Side-chain swaps in a nanobody against a NUDIX hydrolase

The starting design is a nanobody (VHH) that sits against the strands and loops of a NUDIX hydrolase from a Flavobacteriales bacterium, mainly through CDR1. All structures and binding outcomes here are computed, and none has been tested by experiment.

Target sequence: MSQKYKVYINNQLKVVGENWKFFKSKYLLVKAAGGIVYNANNELLMIYRNNKWDLPKGKIEKGETPKQCALREVEEETGVKKLKILDNVCEKTYHTYKENGKDILKKTYWYRMYTDWNGHLTPQSNEGINIACWVNKSNQKEKIANSFNNIKDLFVNETV

Starting nanobody: QVQLQESGGGLVQAGGSLRLSCTTSGFLLSVYHMSWFRQAPGEEREFVGAISIVDGKTDYADSVEGRFTISRDNAKNTFYLQMNSLKTEDTAVYYCARIPFRKNPRDPNNPEAVWGQGTQVTVSS

Here is the predicted structure of the unmutated complex.
């Protein structure tokens, strides 16, 4: 069985297998990186933007590794400090959108992170981020349900 | 749902070595300790050791310190228990358990723990 890729187009799942290279060629590829961040109480760092709950992420800059980007963007978007990447494995998601008349395929590298920092979060309002907060375990399911489907996919196997 | 699976158990002579593995299904996102426990027939479940996924720090029961080593292979979602200089009193069913980070990794009775099914280690004289 050849590898299959999950791509969200207008928040709807499309699975691409045999023609992945051709499928990709129809888009301008944009790479981003972000963080799945927990604190010692297993509260999840989330942001609120565009009437959806989301995880902090942003576009990879020239000369930047995906890990470097993930750390920078999580800190910039939320004000969180003392981030630590927990392992070398990342999850990847793909979704499309249109920007300035161009069809974009965004590949996002997701790194699992931890912090014991307990200071005040500061959402990056000039990027349209209205809220940054630690979501306790009992509220995580609800907020993840009010997120884009590519974000929901990150949590399909989570049991804690 | 996450499942834990132990493997690598078996029969070994005293003084020998075994390496147990604990493999998790899926990608575990939260922060936790991975603990090893053991249980001999008629005995209560006994703490063996633990590793934190946050900083890799290990903690061992006095009875096994210096003989057992816990390590992690992040790329394979696998934790190892290397058991050296085995003694007949090490005979037991060995379990791996995931314990929430802020809970006591030594506590076999944590209701939030996720347990594997166990693997038998038998040390013959």
């Amino acid at each position: 069985m050849s590898q299959k890729y999950k791509v969200y187009i207008n928040n709807q799942l499309k699975v691409v297998g045999e023609n992945w290279k051709f499928f990709k060629s129809k888009y301008l590829l944009v790479k981003a990186a972000g963080g799945i961040v927990y604190n010692a109480n297993n509260e999840l760092l989330m942001i609120y933007r565009n009437n959806k709950w989301d995880l902090p992420k942003g576009k990879i800059e020239k000369g930047e590794t995906p890990k470097q980007c993930a750390l920078r963007e999580v800190e910039e978007e939320t004000g969180v400090k003392k981030l630590k990447i927990l392992d070398n494995v990342c999850e990847k998601t793909y979704h499309t959108y249109k920007e300035n008349g161009k069809d974009i395929l965004k590949k996002t590298y997701w790194y699992r992170m931890y912090t014991d920092w307990n200071g005040h979060l500061t959402p990056q309002s000039n990027e349209g981020i209205n809220i940054a907060c630690w979501v306790n375990k009992s509220n995580q399911k609800e907020k993840i349900a009010n997120s884009f489907n590519n974000i929901k996919d990150l949590f399909v196997n989570e049991t804690v | 749902q996450v499942q834990l699976q132990e493997s690598g158990g078996g029969l070994v002579q005293a003084g020998g070595s075994l390496r147990l593995s604990c493999t998790t299904s899926g990608f575990l996102l939260s922060v936790y300790h991975m603990s090893w426990f053991r249980q001999a027939p008629g005995e209560e479940r006994e703490f063996v050791g633990a590793i934190s996924i946050v900083d890799g720090k290990t903690d061992y029961a006095d009875s096994v310190e210096g003989r057992f080593t816990i390590s992690r292979d992040n790329a394979k979602n696998t934790f190892y228990l290397q058991m050296n200089s085995l003694k007949t009193e090490d005979t037991a069913v060995y379990y791996c358990a995931r314990i929430p980070f802020r809970k006591n990794p030594r506590d076999p009775n944590n209701p939030e723990a996720v347990w594997g099914q166990g693997t038998q280690v038998t040390v013959s004289s």

Numbering runs sequentially along each chain, without an antibody scheme. In CDR1, Leu29 rests among target Ile36, Tyr38, Phe155 and Glu158, Phe27 lies across target Val89, Glu91 and Arg112, and the backbone hydrogen-bonds to target Asn42, Arg112 and Glu158. Val54 of CDR2 meets target Lys84 and Tyr114, while Phe101 and Arg102 of CDR3 lean on target Ala40 and Asn41. This is our first working design, the best so far, on which the next variant is built and against which it is judged.

1. Problem: How does binding shift, if at all, with Ile53Tyr in CDR2? Solution: It is predicted to shift downward. Ile53 only grazes target Leu86 and Arg112, and with tyrosine the nanobody cannot be placed reliably. A light contact may not mean there is room for a ring.

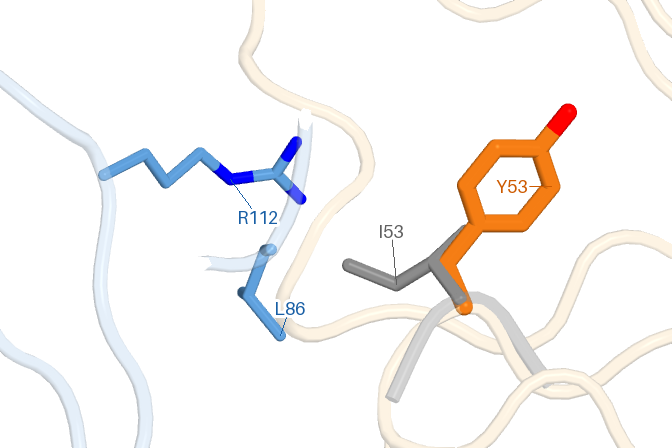
Ile53Tyr is laid onto the earlier pose near target Leu86 and Arg112, with the old side chain gray, the new one orange and target residues blue. In every panel, a dashed line is a polar contact in that particular model; the text goes by what most predictions agree on, which may be fewer bonds.

2. Problem: Does Arg102Tyr in CDR3 improve affinity? Solution: No, predicted affinity drops. Arg102 lies against target Asn41, whereas the variant has no dependable binding geometry. A flexible, polar arginine plausibly follows this loop better than a rigid ring does.

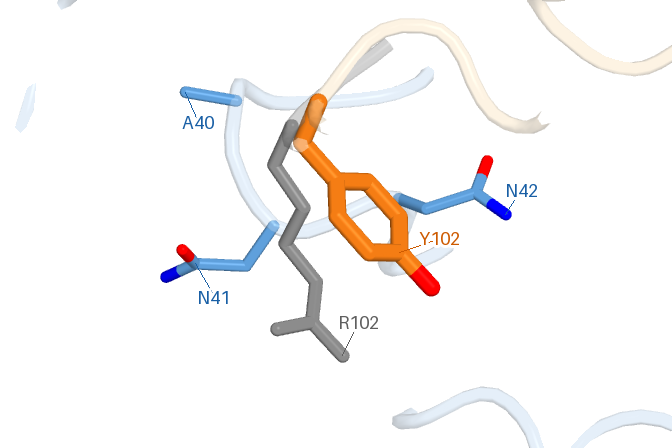
Arg102Tyr is shown beside target Ala40, Asn41 and Asn42.

3. Problem: How would you rate Leu29Gly in CDR1? Solution: Harmful to binding, by prediction. Leu29 nestles against target Ile36, Tyr38 and Phe155, and without it the pose becomes uncertain. Glycine has no side chain to cover that hydrophobic patch and may also loosen the loop.

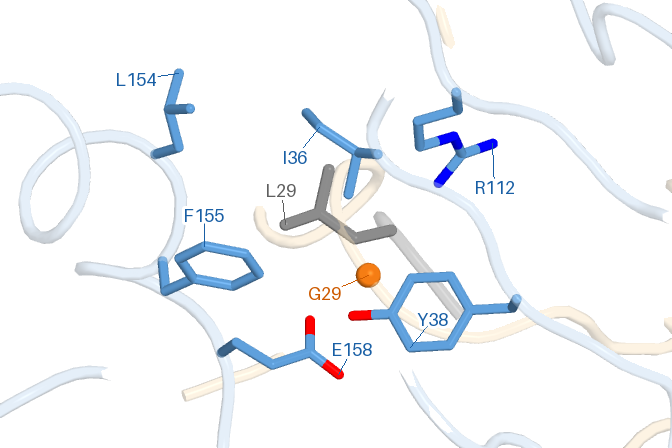
Leu29Gly is shown among target Ile36, Tyr38, Arg112, Leu154, Phe155 and Glu158.

4. Problem: Which way, if any, does Phe101Tyr in CDR3 move binding? Solution: Predicted binding moves upward, and the swap enters the working design. The ring keeps its contact with target Ala40 and now reaches target Tyr114, perhaps thanks to the added hydroxyl. Elsewhere, binder Ser30 gains contact with target Tyr38, while binder Gln1 leaves target Thr159 and binder Phe27 leaves target Val89.

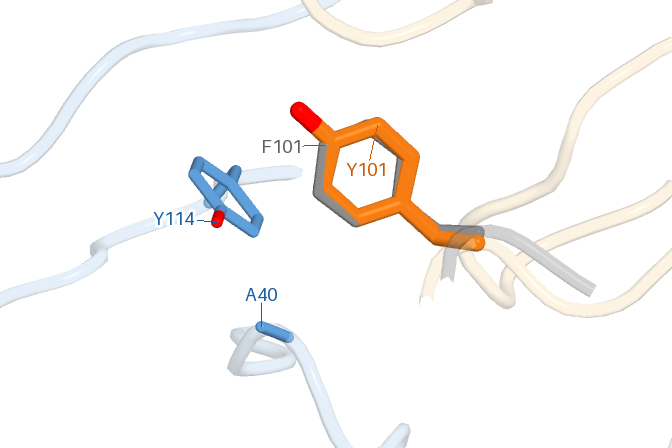
Phe101Tyr is shown with target Ala40 and Tyr114.

5. Problem: Can you tell me whether Tyr101Met, at the same position, improves affinity? Solution: No, computed affinity drops sharply. Tyrosine spans target Ala40 and Tyr114, but methionine yields no trustworthy pose. Both phenylalanine and tyrosine support one, which suggests that this spot prefers a flat ring to a flexible chain.

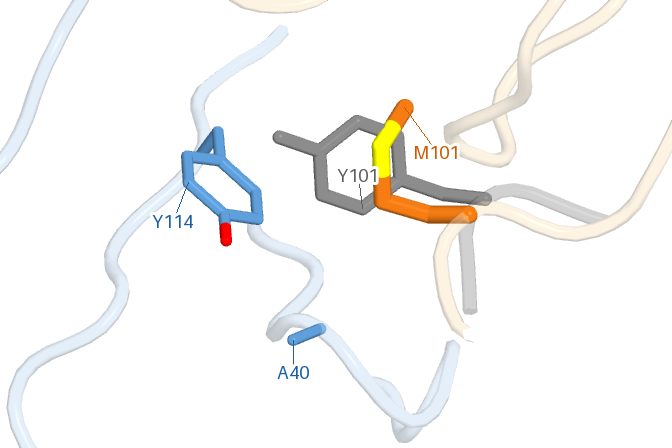
Tyr101Met is shown with target Ala40 and Tyr114.

6. Problem: What is your rating of Arg102Gln in CDR3? Solution: Very harmful to predicted binding. In the working design, Arg102 both touches and hydrogen-bonds to target Asn41, while the variant's placement is unresolved. Glutamine and tyrosine can both form hydrogen bonds, so arginine's reach or charge probably matters.

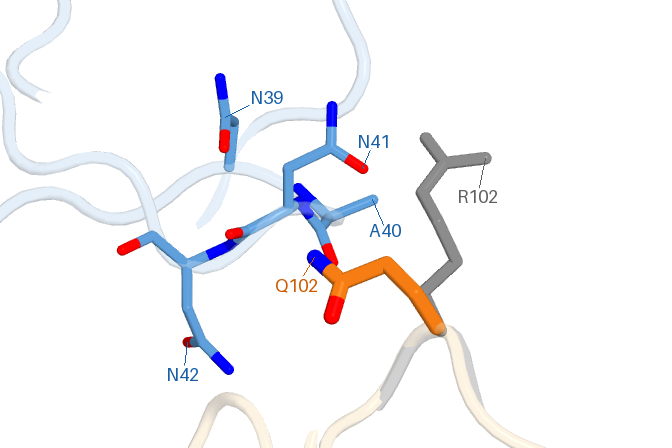
Arg102Gln is overlaid on the earlier pose beside target Asn39, Ala40, Asn41 and Asn42.

7. Problem: How does binding respond to Val31Trp in CDR1? Solution: It is predicted to fall steeply. Val31 sits against target Tyr38 and Tyr114, with its backbone bonded to target Asn42. No convincing complex emerges with tryptophan, whose indole is probably too large for this space.

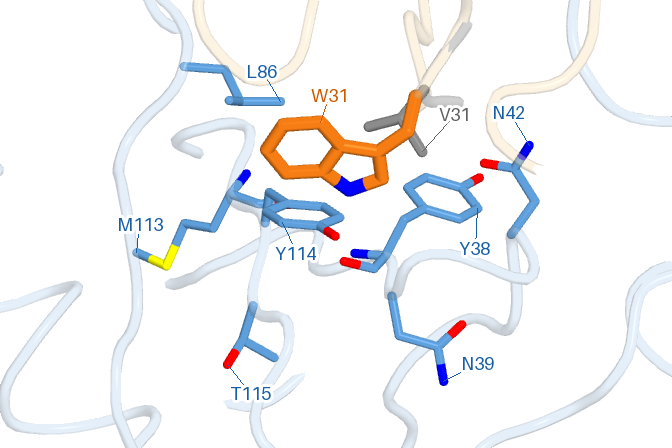
Val31Trp is overlaid on the earlier pose among target residues including Tyr38, Asn42, Leu86 and Tyr114.

8. Problem: Would Pro100Gln in CDR3 raise affinity? Solution: No, modelled affinity is far lower. Pro100 merely brushes target Asn42, yet the variant has no settled pose. That faint contact does not explain the loss. Proline's constrained backbone may hold its neighbours Tyr101 and Arg102 in place.

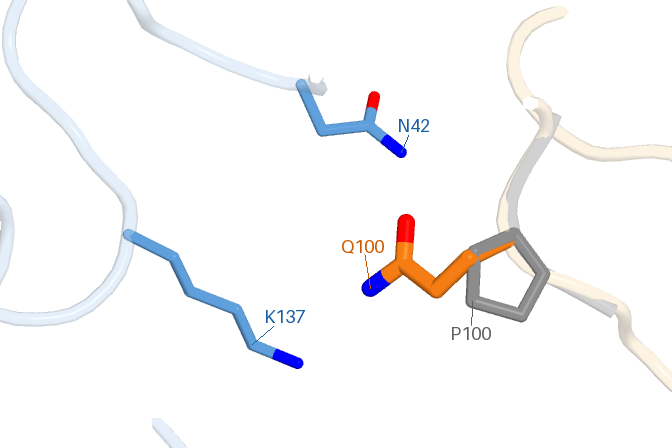
Pro100Gln is overlaid on the earlier pose near target Asn42 and Lys137.

9. Problem: How would you judge Asp55Glu in CDR2? Solution: Strongly harmful to computed binding. Asp55 lies just within reach of target Lys84, and glutamate leaves the docking uncertain. The charge is unchanged, so the extra length may disturb the loop, though the contacts offer no clear explanation.

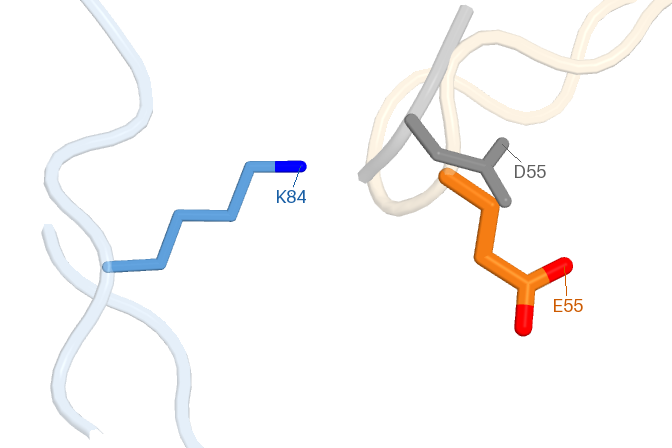
Asp55Glu is overlaid on the earlier pose near target Lys84.

10. Problem: Does binding shift with Leu28Phe in CDR1? Solution: Predicted binding stays about the same, so leucine remains. Either residue bonds to target Arg112 through its backbone, which needs no particular side chain. The new ring and binder Val2 pick up target Thr159, and binder Ser30 meets target Asn42, but binder Leu29 loses target Ile36. These changes may cancel out.

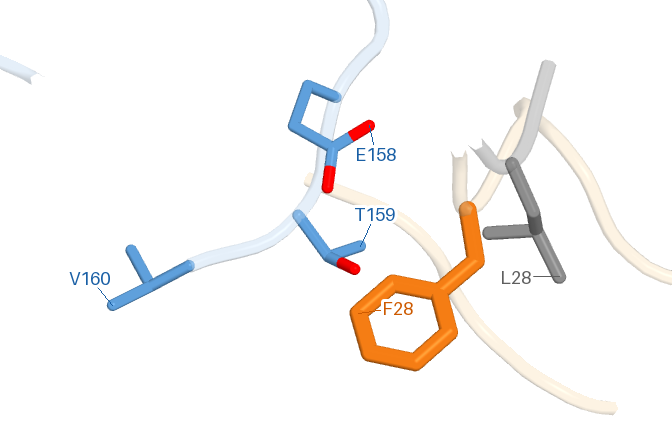
Leu28Phe is shown beside target Glu158, Thr159 and Val160.

11. Problem: Is affinity improved by Pro100Thr in CDR3? Solution: No, it is expected to drop a long way. Proline's slight contact with target Asn42 gives way to an ill-defined complex. Threonine is smaller than glutamine and also fares badly, supporting the idea that proline shapes the loop.

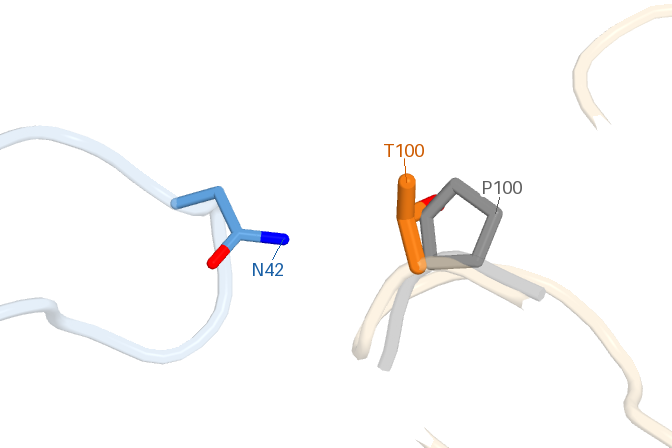
Pro100Thr is overlaid on the earlier pose near target Asn42.

12. Problem: How does Ile53Phe in CDR2 rate? Solution: Very harmful to modelled binding. Isoleucine skims target Leu86 and Arg112, while phenylalanine gives no reliable placement. Rings with and without a hydroxyl both lose here, pointing to bulk or shape as the likely difficulty.

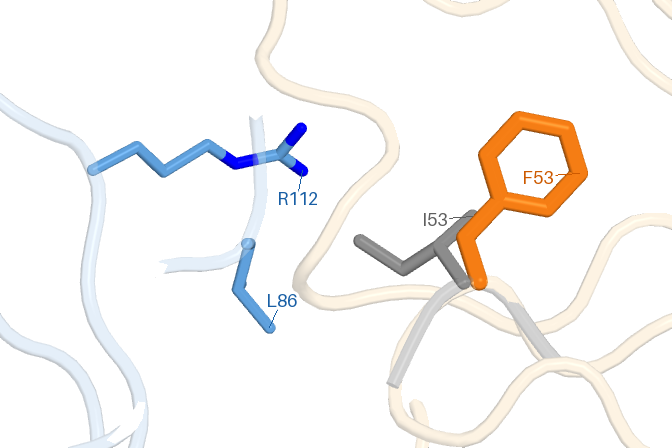
Ile53Phe is overlaid on the earlier pose near target Leu86 and Arg112.

13. Problem: What shift in binding, if any, follows Ser30Gly in CDR1? Solution: The predicted shift is upward, and glycine joins Tyr101 in the working design. Serine rests on target Tyr38 and bonds through its backbone to target Arg112, whereas glycine only grazes target Tyr38 and Asn42. Binder Leu29 also loses its backbone bond to target Arg112, while framework Asn74 regains contact with target Asp87. The contacts alone do not explain the gain. Glycine may let the loop adopt a less strained shape.

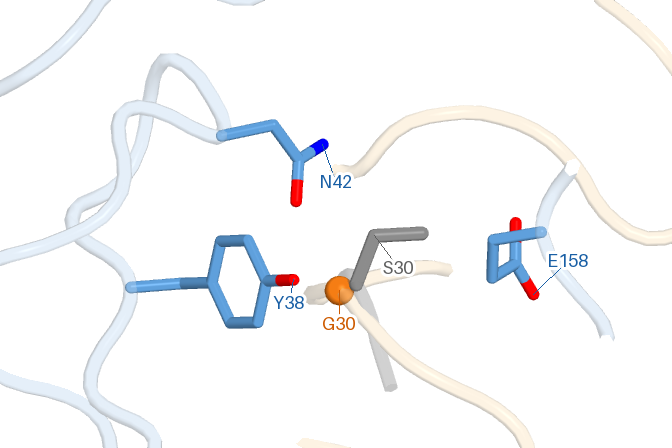
Ser30Gly is shown with target Tyr38, Asn42 and Glu158.

14. Problem: Does Val31Ile in CDR1 strengthen affinity? Solution: No, predicted affinity drops. Isoleucine keeps valine's contact with target Tyr114 and its backbone bond to target Asn42, and adds target Tyr38. Binder Val2 also reaches target Glu158. Added contact need not mean better fit: taken with tryptophan, this suggests a site sized for valine.

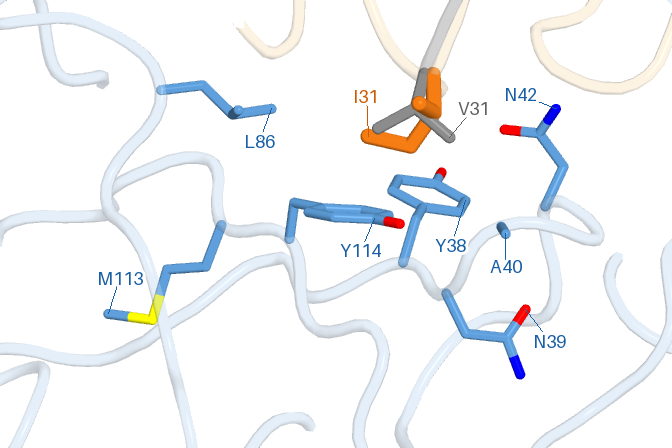
Val31Ile is shown among target residues including Tyr38, Asn42, Leu86 and Tyr114.

15. Problem: What is your verdict on Phe27Arg in CDR1? Solution: Beneficial to predicted binding, so the working design takes it up. Phenylalanine simply lies against target Glu91 and Arg112. Arginine forms salt bridges with target Asp87 and Glu91 and rests on target Val89 and Arg112. Pairing with the acids apparently outweighs both the nearby positive charge of target Arg112 and the packing that binder Arg102 loses against target Asn41.

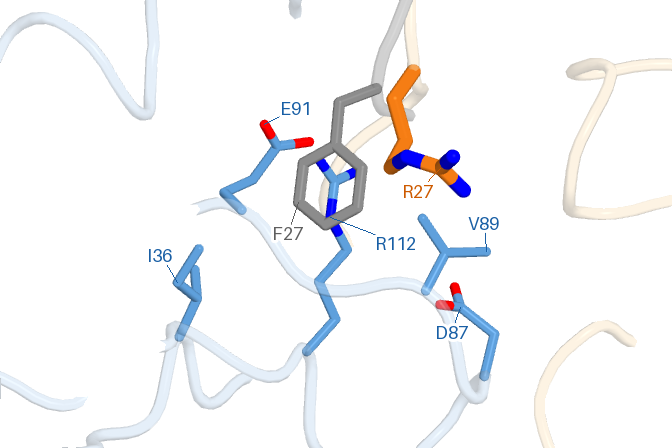
Phe27Arg is shown with target Ile36, Asp87, Val89, Glu91 and Arg112.

The best design of the series carries Phe27Arg, Ser30Gly and Phe101Tyr. Its interface is confidently modelled, and its predicted binding is far better than that of the starting design.

Final sequence: QVQLQESGGGLVQAGGSLRLSCTTSGRLLGVYHMSWFRQAPGEEREFVGAISIVDGKTDYADSVEGRFTISRDNAKNTFYLQMNSLKTEDTAVYYCARIPYRKNPRDPNNPEAVWGQGTQVTVSS

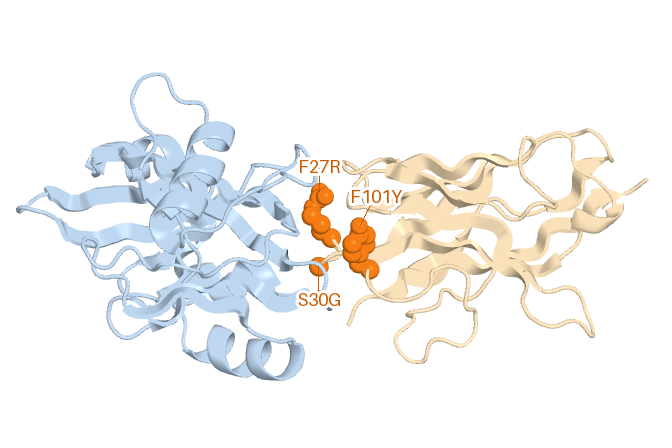
The whole final complex is shown with the target pale blue, the binder pale orange and the side chains that differ from the start as orange spheres.

So what does this target want from a binder? In CDR1, the predictions favor arginine at 27 to pair with target Asp87 and Glu91, hydrophobic leucine at 29 against target Tyr38 and Phe155, glycine at 30, and compact valine at 31 against target Tyr114. Backbone hydrogen bonds from binder positions 28, 31 and 54 engage target Arg112, Asn42 and Lys84, respectively. In CDR3, the predictions favor an aromatic ring at 101, preferably tyrosine, across target Ala40 and Tyr114, and arginine at 102 beside target Asn41.

They disfavor stripping the side chain from binder position 29, enlarging 31, placing rings at 53, or giving up the ring at 101 or the arginine at 102. They also favor keeping binder Asp55 and Pro100, a reminder that a residue can matter greatly while hardly meeting the target.